User: My target is the cAMP-binding domain of a Chitinophaga protein, either CRP or a regulatory subunit of cAMP-dependent protein kinases: MEAFRHFLESFHPVPAEDWQLLSAGLSVSPVKEGAVLLREGKIARELYFICDGILRLVKRTPEGEDITMFFLKENKCAVVLDSFSQEIPSQYSLEAACDAMVIALRKDYLLRLYEEIPYLRSLVDSITQQGLLEKIHTRNAYMGLDATRRYQHFLEQEPDIVARVPLSDIASFLGITQQSLSRIRKNLHT

The starting design is a 91-residue minibinder: MEEEYTEEEIDEIYNEQDPLLFEIFEVLKEKGFLPIVFPGMDYEDGYYRSIIIDVYDEDGDIIIEIAEKIPLSELKERTKELLEKVKKLKQ

Folding the sequences together gives this model.
């Protein structure tokens, strides 16, 4: 709870009265590695905050293979913005990449609070927009890199993820086969 | 058939495609879009690559969503066709 309050206050002061209203709608739950918090094709009705662990946004190929599009780590919000904001089917699944602890906030409760807390809509919009832009920037940093350089960049930028999630998730995030990832890792070790 | 391509041959094919993917990305950016252009991996037999393109507007709404599974033998031609489609998108 305190980590989430601190996160919100990095965008806008949250007086104790407003925090009491907001926190009354929060749920805290542990999730196991592989748990699906939002399934592709469903409407996102919750915004998540990651207290501990790593989530991933996953897209399924036409053949049914899962591709990790983004990793999301501690002290970040996790949401499929267009699905959440427009109430349309999500293009991604949201899954736990390792065991995690999350705070969930329902959209229907948030909509009620918008009438009581004047700045809250703008605050949520800022958080979700910044989150989307961060995802786009992170993904686009890999454009133009070959497979070895993509893995090296991942090691440099996400050292705290490398040891905590399955290699298959990393390979899918990098757009390379697990065989190629294994070979690249072996070559870099020597 | 699984042995038709070695890992190194697949890497070479991907390296030939990546400039086209980068060109798609640059065209979308020049048009004022917020693109994600991502080559997925083919986990089935090693003969395909998936291409994922998600394009957002300034408000963060997704406006284009493309996901294609392309045989490695057709990858260059099909990616060029995709580039031509992208060039026709309205600014």
């Amino acid at each position: 709870m305190e980590a989430f309050r601190h996160f919100l206050e990095s965008f806008h002061p949250v007086p104790a009265e407003d925090w009491q209203l907001l926190s009354a709608g929060l749920s805290v739950s542990p999730v196991k590695e592989g748990a699906v918090l939002l399934r592709e094709g469903k409407i996102a009705r919750e915004l998540y905050f990651i207290c501990d662990g790593i989530l991933r946004l996953v897209k399924r190929t036409p053949e049914g293979e899962d591709i990790t599009m983004f990793f999301l780590k501690e002290n970040k919000c996790a949401v499929v913005l267009d699905s959440f904001s427009q109430e349309i089917p999500s293009q991604y699944s949201l899954e736990a990449a390792c065991d995690a602890m999350v705070i969930a906030l329902r959209k229907d409760y948030l909509l009620r609070l918008y009438e009581e807390i004047p700045y809250l809509r703008s605050l949520v919009d800022s958080i979700t927009q910044q989150g989307l832009l961060e995802k786009i920037h992170t993904r686009n940093a890999y454009m133009g890199l070959d497979a070895t350089r993509r893995y090296q960049h991942f090691l440099e930028q996400e050292p705290d993820i490398v040891a905590r999630v399955p290699l298959s998730d990393i390979a899918s995030f990098l757009g390379i086969t697990q065989q190629s990832l294994s070979r690249i890792r072996k070559n870099l070790h020597t | 058939m699984e042995e038709e391509y070695t890992e190194e041959e697949i890497d070479e094919i991907y390296n030939e495609q990546d400039p086209l993917l980068f060109e798609i990305f640059e065209v979308l950016k020049e048009k004022g879009f917020l693109p994600i252009v991502f080559p997925g991996m083919d986990y089935e037999d090693g003969y395909y690559r998936s291409i994922i393109i998600d394009v957002y507007d300034e408000d963060g709404d997704i406006i284009i969503e493309i996901a294609e599974k392309i045989p490695l033998s057709e990858l260059k031609e099909r990616t060029k066709e995709l580039l031509e489609k992208v060039k026709k998108l309205k600014q």

Where do they meet?

Model: All the structures and effects here are a prediction model's expectations, not measurements, and real binding may differ.

The binder's first strand lays Ile36 and Phe38 on a largely hydrophobic patch that includes target Met69, Phe70, Ile136 and Phe173. Its first helix covers target Met143 and forms salt bridges with target Arg150 and Arg183, while its second and third strands reach target Lys59, Gln91 and Tyr92. Each round is compared with the parent, the best design so far.

User: What does mutating tyrosine 14 to glutamine do?

Model: Binder Tyr14, in the first helix, has no lasting target contact in this parent. Predicted affinity is about unchanged, so the parent stays. Glutamine finds no steady partner either, which probably explains the indifference.

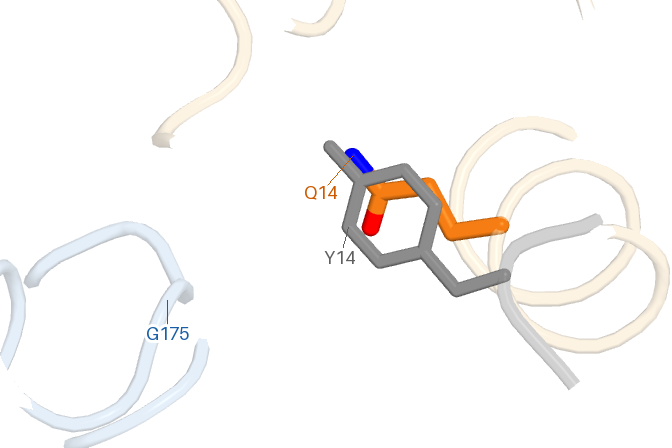
Tyrosine 14 to glutamine near target Gly175, with the old side chain gray, the new one orange and target residues blue. Only one of the repeated predictions is pictured each time, with dashes for its possible hydrogen bonds; some don't hold up in repeat predictions, and the text doesn't count them.

User: And phenylalanine 38 to arginine?

Model: This first-strand ring rests against target Ile67, Met69, Arg139, Phe173 and Gly175. The mutation is predicted to diminish binding and is dropped. The binder can no longer be placed reliably, so any reason is tentative: arginine's broad, charged tip may fit poorly beside target Arg139.

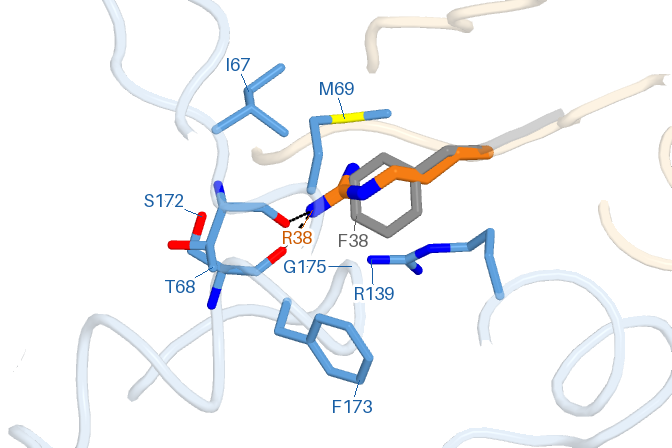
Phenylalanine 38 to arginine among target Ile67, Met69, Arg139 and Phe173.

User: What about asparagine 15 to aspartate, isoleucine 36 to serine and aspartate 54 to serine together?

Model: Binder Asn15, in the first helix, grazes target Asp146. Ile36 sits against target Phe70, Ile136 and Arg139, and second-strand Asp54 makes a salt bridge to target Lys59 and a hydrogen bond to target Tyr92. This variant is predicted to bind worse and is discarded. Its placement is uncertain. Small serines plausibly give up both packing and charge pairing, but the mutations cannot be judged separately.

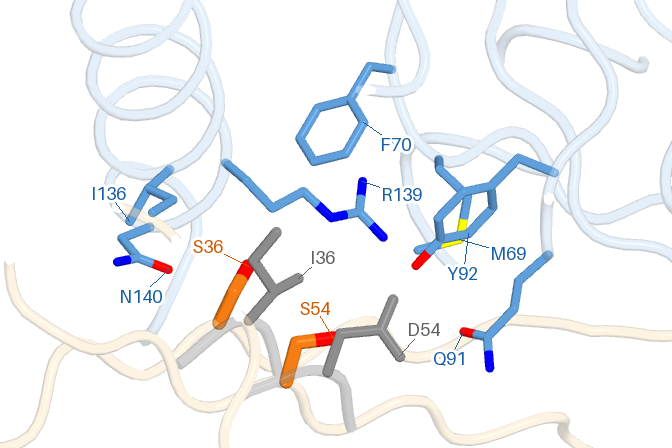
Isoleucine 36 to serine and aspartate 54 to serine, with target Phe70, Tyr92, Ile136 and Arg139.

User: Suppose the only mutation is isoleucine 36 to arginine.

Model: That replaces the branched hydrocarbon lying on target Phe70, Ile136 and Arg139. Predicted affinity falls steeply, and the parent stands. No dependable bound arrangement emerges, probably because a positive charge would be buried among hydrophobic groups and next to another arginine.

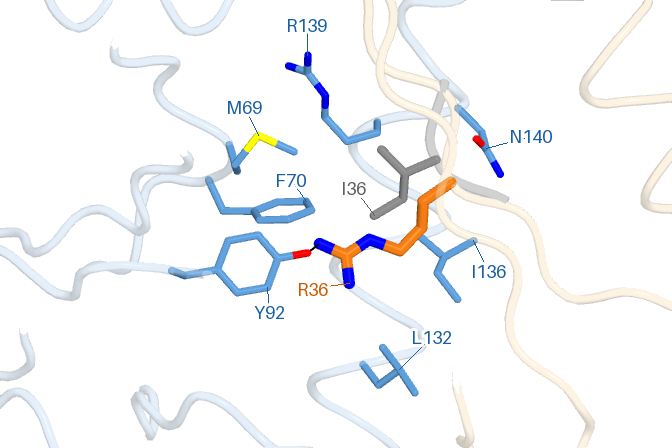
Isoleucine 36 to arginine beside target Phe70, Ile136 and Arg139.

User: How does tyrosine 43 to aspartate fare?

Model: Binder Tyr43 leans from a loop onto target Glu65. The variant is predicted to bind about equally well and is not kept. Aspartate brings a negative charge near that glutamate, but water or loop movement may soften the repulsion.

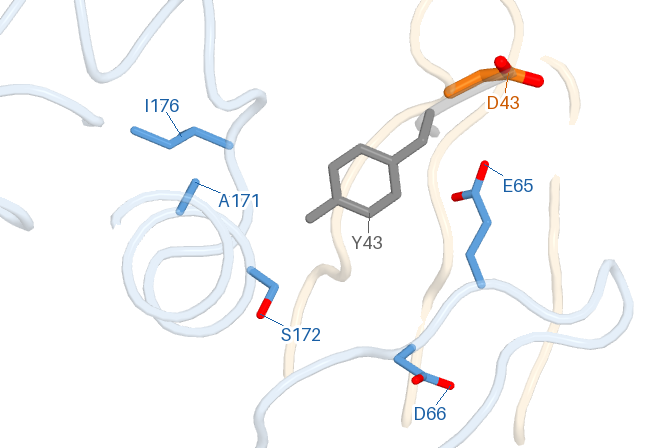
Tyrosine 43 to aspartate near target Glu65 and Asp66.

User: And aspartate 54 to glutamate?

Model: Binder Asp54 pairs with target Lys59 and hydrogen-bonds to target Tyr92. The mutation is predicted to boost binding, and this design becomes the parent. Glutamate keeps both interactions and also lies against Tyr92, suggesting that its extra methylene improves the fit. Elsewhere, binder Asp11 gains a hydrogen bond to target Ser180, and binder Tyr14 settles on target Ile176.

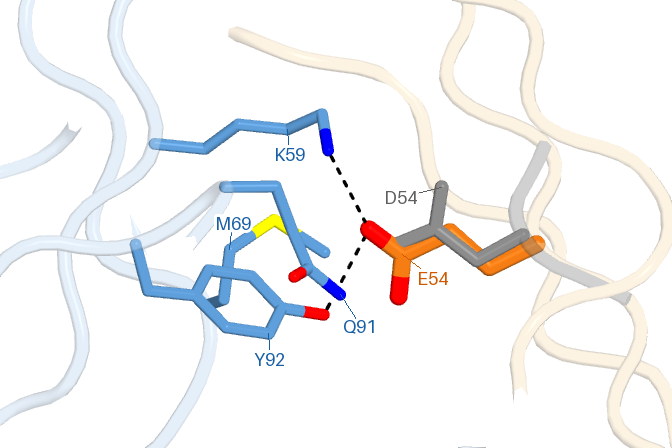
Aspartate 54 to glutamate with target Lys59 and Tyr92.

User: What happens with isoleucine 52 to valine?

Model: Binder Ile52, on the second strand, touches target Lys59, Ile67 and Met69. Predicted affinity holds roughly level, so isoleucine stays. Valine retains Lys59 and Met69 but misses Ile67, and binder Val37 leaves target Met143. Those lost contacts seem to matter little here.

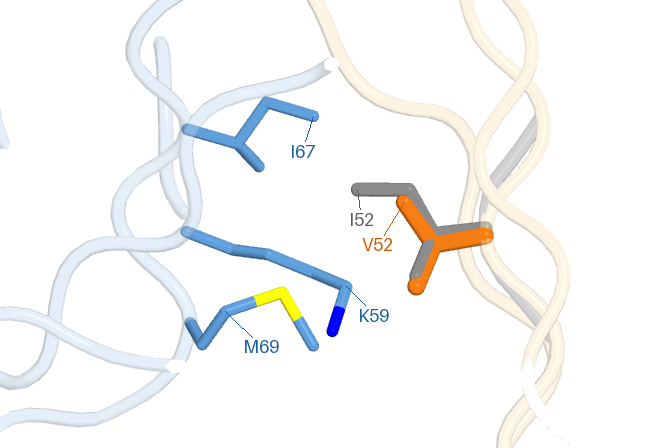
Isoleucine 52 to valine beside target Lys59, Ile67 and Met69.

User: Methionine 41 to tyrosine?

Model: This binder loop residue lies along target Gly175, Ile176 and Thr177. The variant is predicted to bind worse and is set aside. Tyrosine keeps the latter two contacts but loses Gly175; a rigid ring may follow this target loop less easily than a flexible chain.

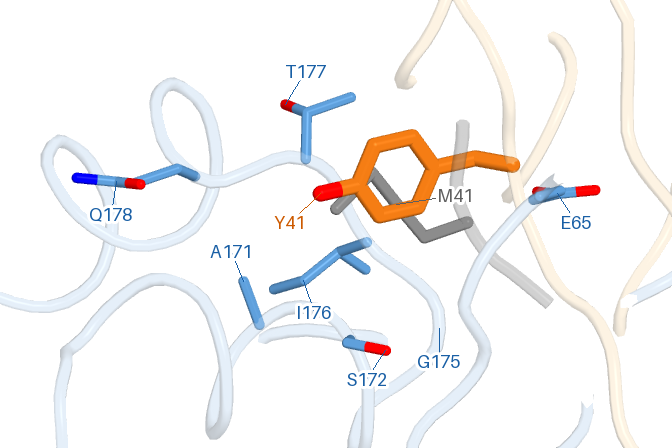
Methionine 41 to tyrosine along target Gly175, Ile176 and Thr177.

User: What of a round combining proline 35 to methionine, methionine 41 to phenylalanine and glutamate 65 to proline?

Model: Binder Pro35, on the first strand, brushes target Ile136 and Asn140. Met41 covers target Gly175 through Thr177, and the binder's third-strand Glu65 pairs with target Lys59. The combination is predicted to diminish binding greatly and is dropped. The modelled complex is too uncertain to read. Proline removes a charge and could distort the strand, though either other mutation may contribute.

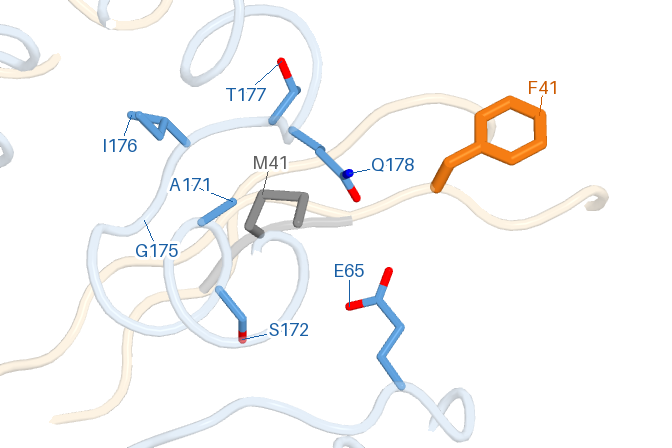
Methionine 41 to phenylalanine, overlaid on the earlier design's pose, near target Gly175, Ile176 and Thr177.

User: And lysine 69 to phenylalanine?

Model: In this parent, the third-strand lysine touches target Glu63 and forms a salt bridge with target Glu65. Predicted affinity falls, so lysine stays. The ring moves to target Thr61 and Pro62, while binder Glu7, Asp11 and Tyr14 lose contacts. This acidic edge of the target apparently prefers a positive partner.

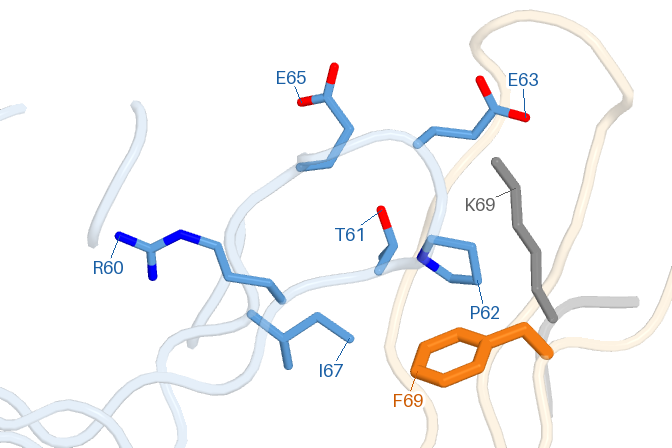
Lysine 69 to phenylalanine with target Thr61, Pro62, Glu63 and Glu65.

User: How about phenylalanine 22 to lysine?

Model: Binder Phe22, in the first helix, covers target Met143 and Gly144. The mutation is predicted to diminish binding and is not kept. Lysine only skims Met143, and other contacts lapse, including binder Phe38 with target Phe173. A broad nonpolar face probably suits the methionine better than a charged chain.

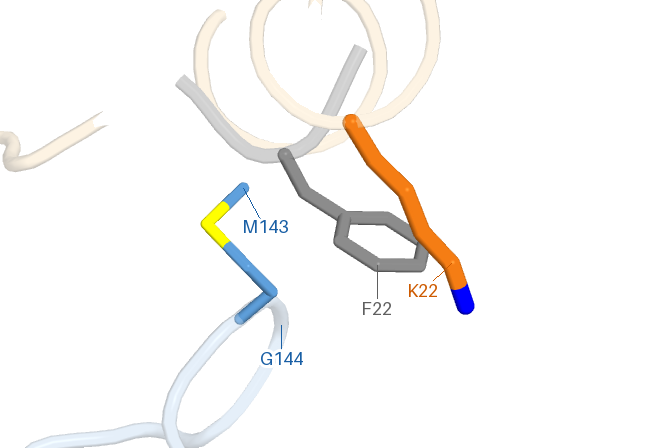
Phenylalanine 22 to lysine beside target Met143 and Gly144.

User: Take glutamate 7 to glycine, glutamate 54 to asparagine and tyrosine 56 to leucine together.

Model: Binder Glu7, in the first helix, touches target Gln179 and pairs with target Arg183. Glu54 engages target Lys59 and Tyr92, while second-strand Tyr56 hydrogen-bonds to that tyrosine and rests on target Leu132. The variant is predicted to bind far worse and is discarded. The binder shifts: glycine has no steady contact, asparagine keeps only the Tyr92 hydrogen bond, and leucine meets target Ile136. The lost salt bridges may matter, but no mutation is isolated.

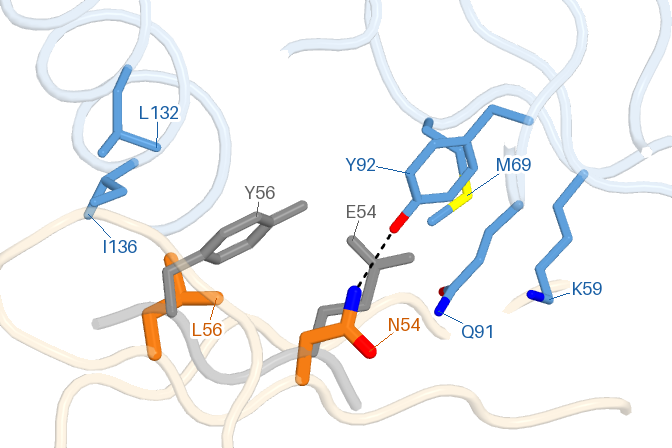
Tyrosine 56 to leucine and glutamate 54 to asparagine, with target Lys59, Tyr92, Leu132 and Ile136.

User: What does tyrosine 56 to tryptophan do alone?

Model: The binder's tyrosine spans target Tyr92 and Leu132. Predicted affinity falls sharply, leaving the parent in place. Tryptophan reaches target Phe70, Leu132, Lys135 and Ile136 but lacks the Tyr92 hydrogen bond, and binder Ile36, Met41 and Ile52 all lose some packing. The larger ring seems to gain its contacts at the expense of the surrounding interface.

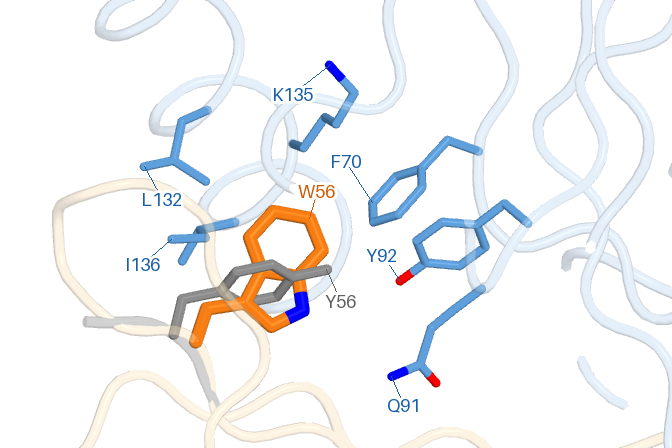
Tyrosine 56 to tryptophan among target Phe70, Tyr92, Leu132, Lys135 and Ile136.

User: Aspartate 61 to glutamate?

Model: Binder Asp61 hydrogen-bonds from a loop to target Gln86. Predicted binding stays much the same, and the parent is retained. Glutamate touches Gln86 without the hydrogen bond, so this peripheral contact appears forgiving.

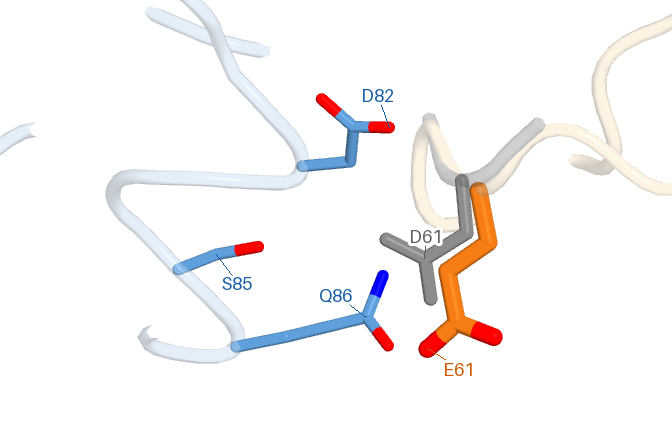
Aspartate 61 to glutamate near target Asp82, Ser85 and Gln86.

User: What about isoleucine 52 to methionine, isoleucine 62 to alanine and glutamate 65 to phenylalanine?

Model: Binder Ile52 contacts target Lys59, Ile67 and Met69, loop residue Ile62 grazes target Asp82 and Gln91, and binder Glu65 pairs with Lys59. This design is predicted to bind worse and is dropped. Methionine keeps Ile67 and Met69, alanine meets Asp82, and phenylalanine lies on Gln91. Reduced contact with target Lys59 is a plausible cause, though contacts also change elsewhere.

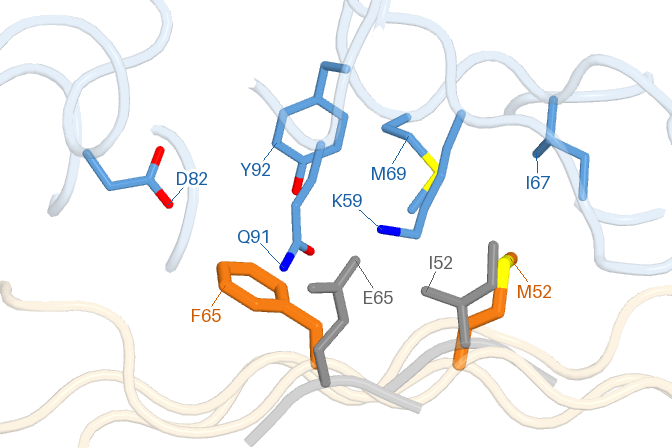
Isoleucine 52 to methionine and glutamate 65 to phenylalanine, with target Lys59, Ile67, Met69 and Gln91.

User: And proline 39 to asparagine, glycine 60 to valine and glutamate 65 to proline?

Model: Binder Pro39, on the first strand, lightly touches target Gly175, and loop residue Gly60 skims target Leu81, Asp82 and Leu132. Binder Glu65 has its salt bridge to target Lys59. Predicted affinity falls a long way, so none is kept. There is no trustworthy placement to inspect. Each mutation adds or removes proline or glycine, so altered backbone shape is a reasonable suspicion.

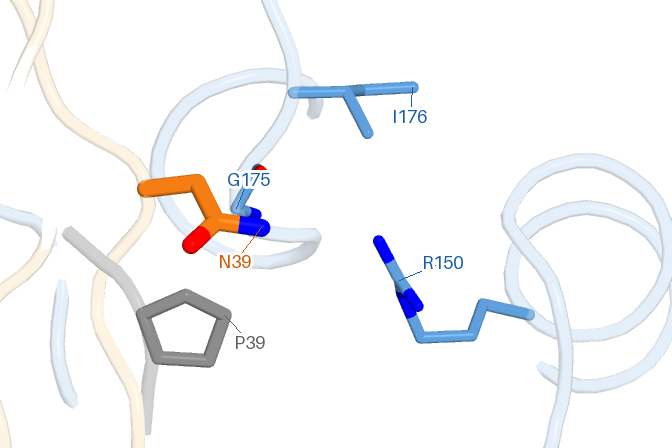
Proline 39 to asparagine, overlaid on the earlier design's pose, near target Arg150, Gly175 and Ile176.

User: How about phenylalanine 38 to lysine, methionine 41 to glycine and alanine 67 to phenylalanine?

Model: Binder Phe38 sits among target Ile67, Met69, Arg139, Phe173 and Gly175. Met41 follows target Gly175 through Thr177, and third-strand Ala67 just reaches target Lys59 and Pro62. Together the mutations are predicted to boost binding, and all three enter the parent.

Lysine keeps contact with target Met69, Phe173 and Arg139, despite the latter's like charge, and hydrogen-bonds to the backbone of target Ser172. Glycine only brushes target Ile67, while neighboring binder Asp42 gains contact with target Thr177. The new phenylalanine covers target Arg60, Thr61 and Ile67. Lysine may fit where arginine did not, or the added ring may offset a cost at position 38; this round cannot separate them.

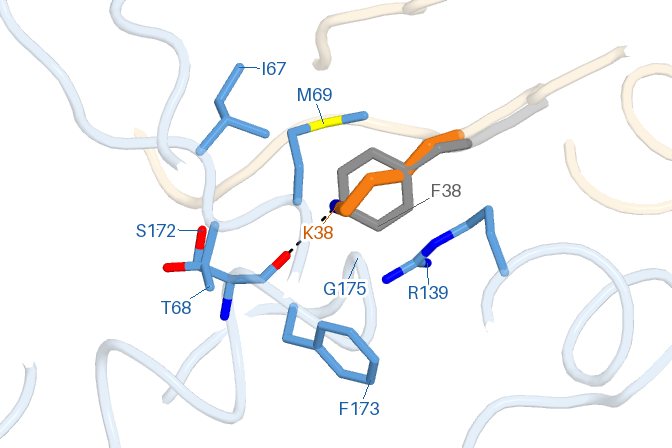
Phenylalanine 38 to lysine with target Met69, Arg139, Ser172 and Phe173.

User: Which design is best overall?

Model: The one carrying aspartate 54 to glutamate, phenylalanine 38 to lysine, methionine 41 to glycine and alanine 67 to phenylalanine. It is predicted to bind far better than the starting design, with a confidently modelled interface.

Its sequence is: MEEEYTEEEIDEIYNEQDPLLFEIFEVLKEKGFLPIVKPGGDYEDGYYRSIIIEVYDEDGDIIIEIFEKIPLSELKERTKELLEKVKKLKQ

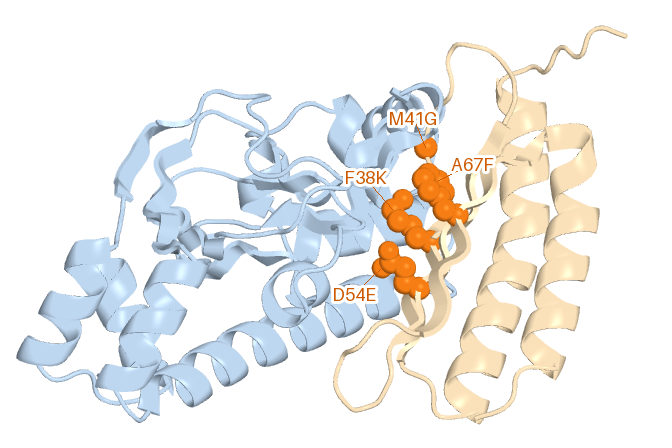
The whole final complex, with the target pale blue, the binder pale orange and side chains that differ from the start as orange spheres.

User: So what does this target want from a binder?

Model: The predictions favor a hydrophobic center: binder Ile36 against target Ile136 and Arg139, and Phe22 over target Met143. Around it they favor complementary charges, with glutamate at binder position 54 reaching target Lys59 and Tyr92, and lysine at 69 facing target Glu63 and Glu65. Position 56 prefers tyrosine to the bulkier tryptophan.

With support only from combined mutations, they also favor keeping binder Glu65 and adopting Lys38, Gly41 and Phe67 as a set. Binder positions 14, 43, 52 and 61 tolerate the single mutations tried.

They argue against arginine at binder position 36 or 38, lysine at 22, tyrosine at 41 and, less certainly, proline in the third strand. A bigger side chain appears worthwhile when it adds contact while leaving the surrounding packing and charge pairs intact.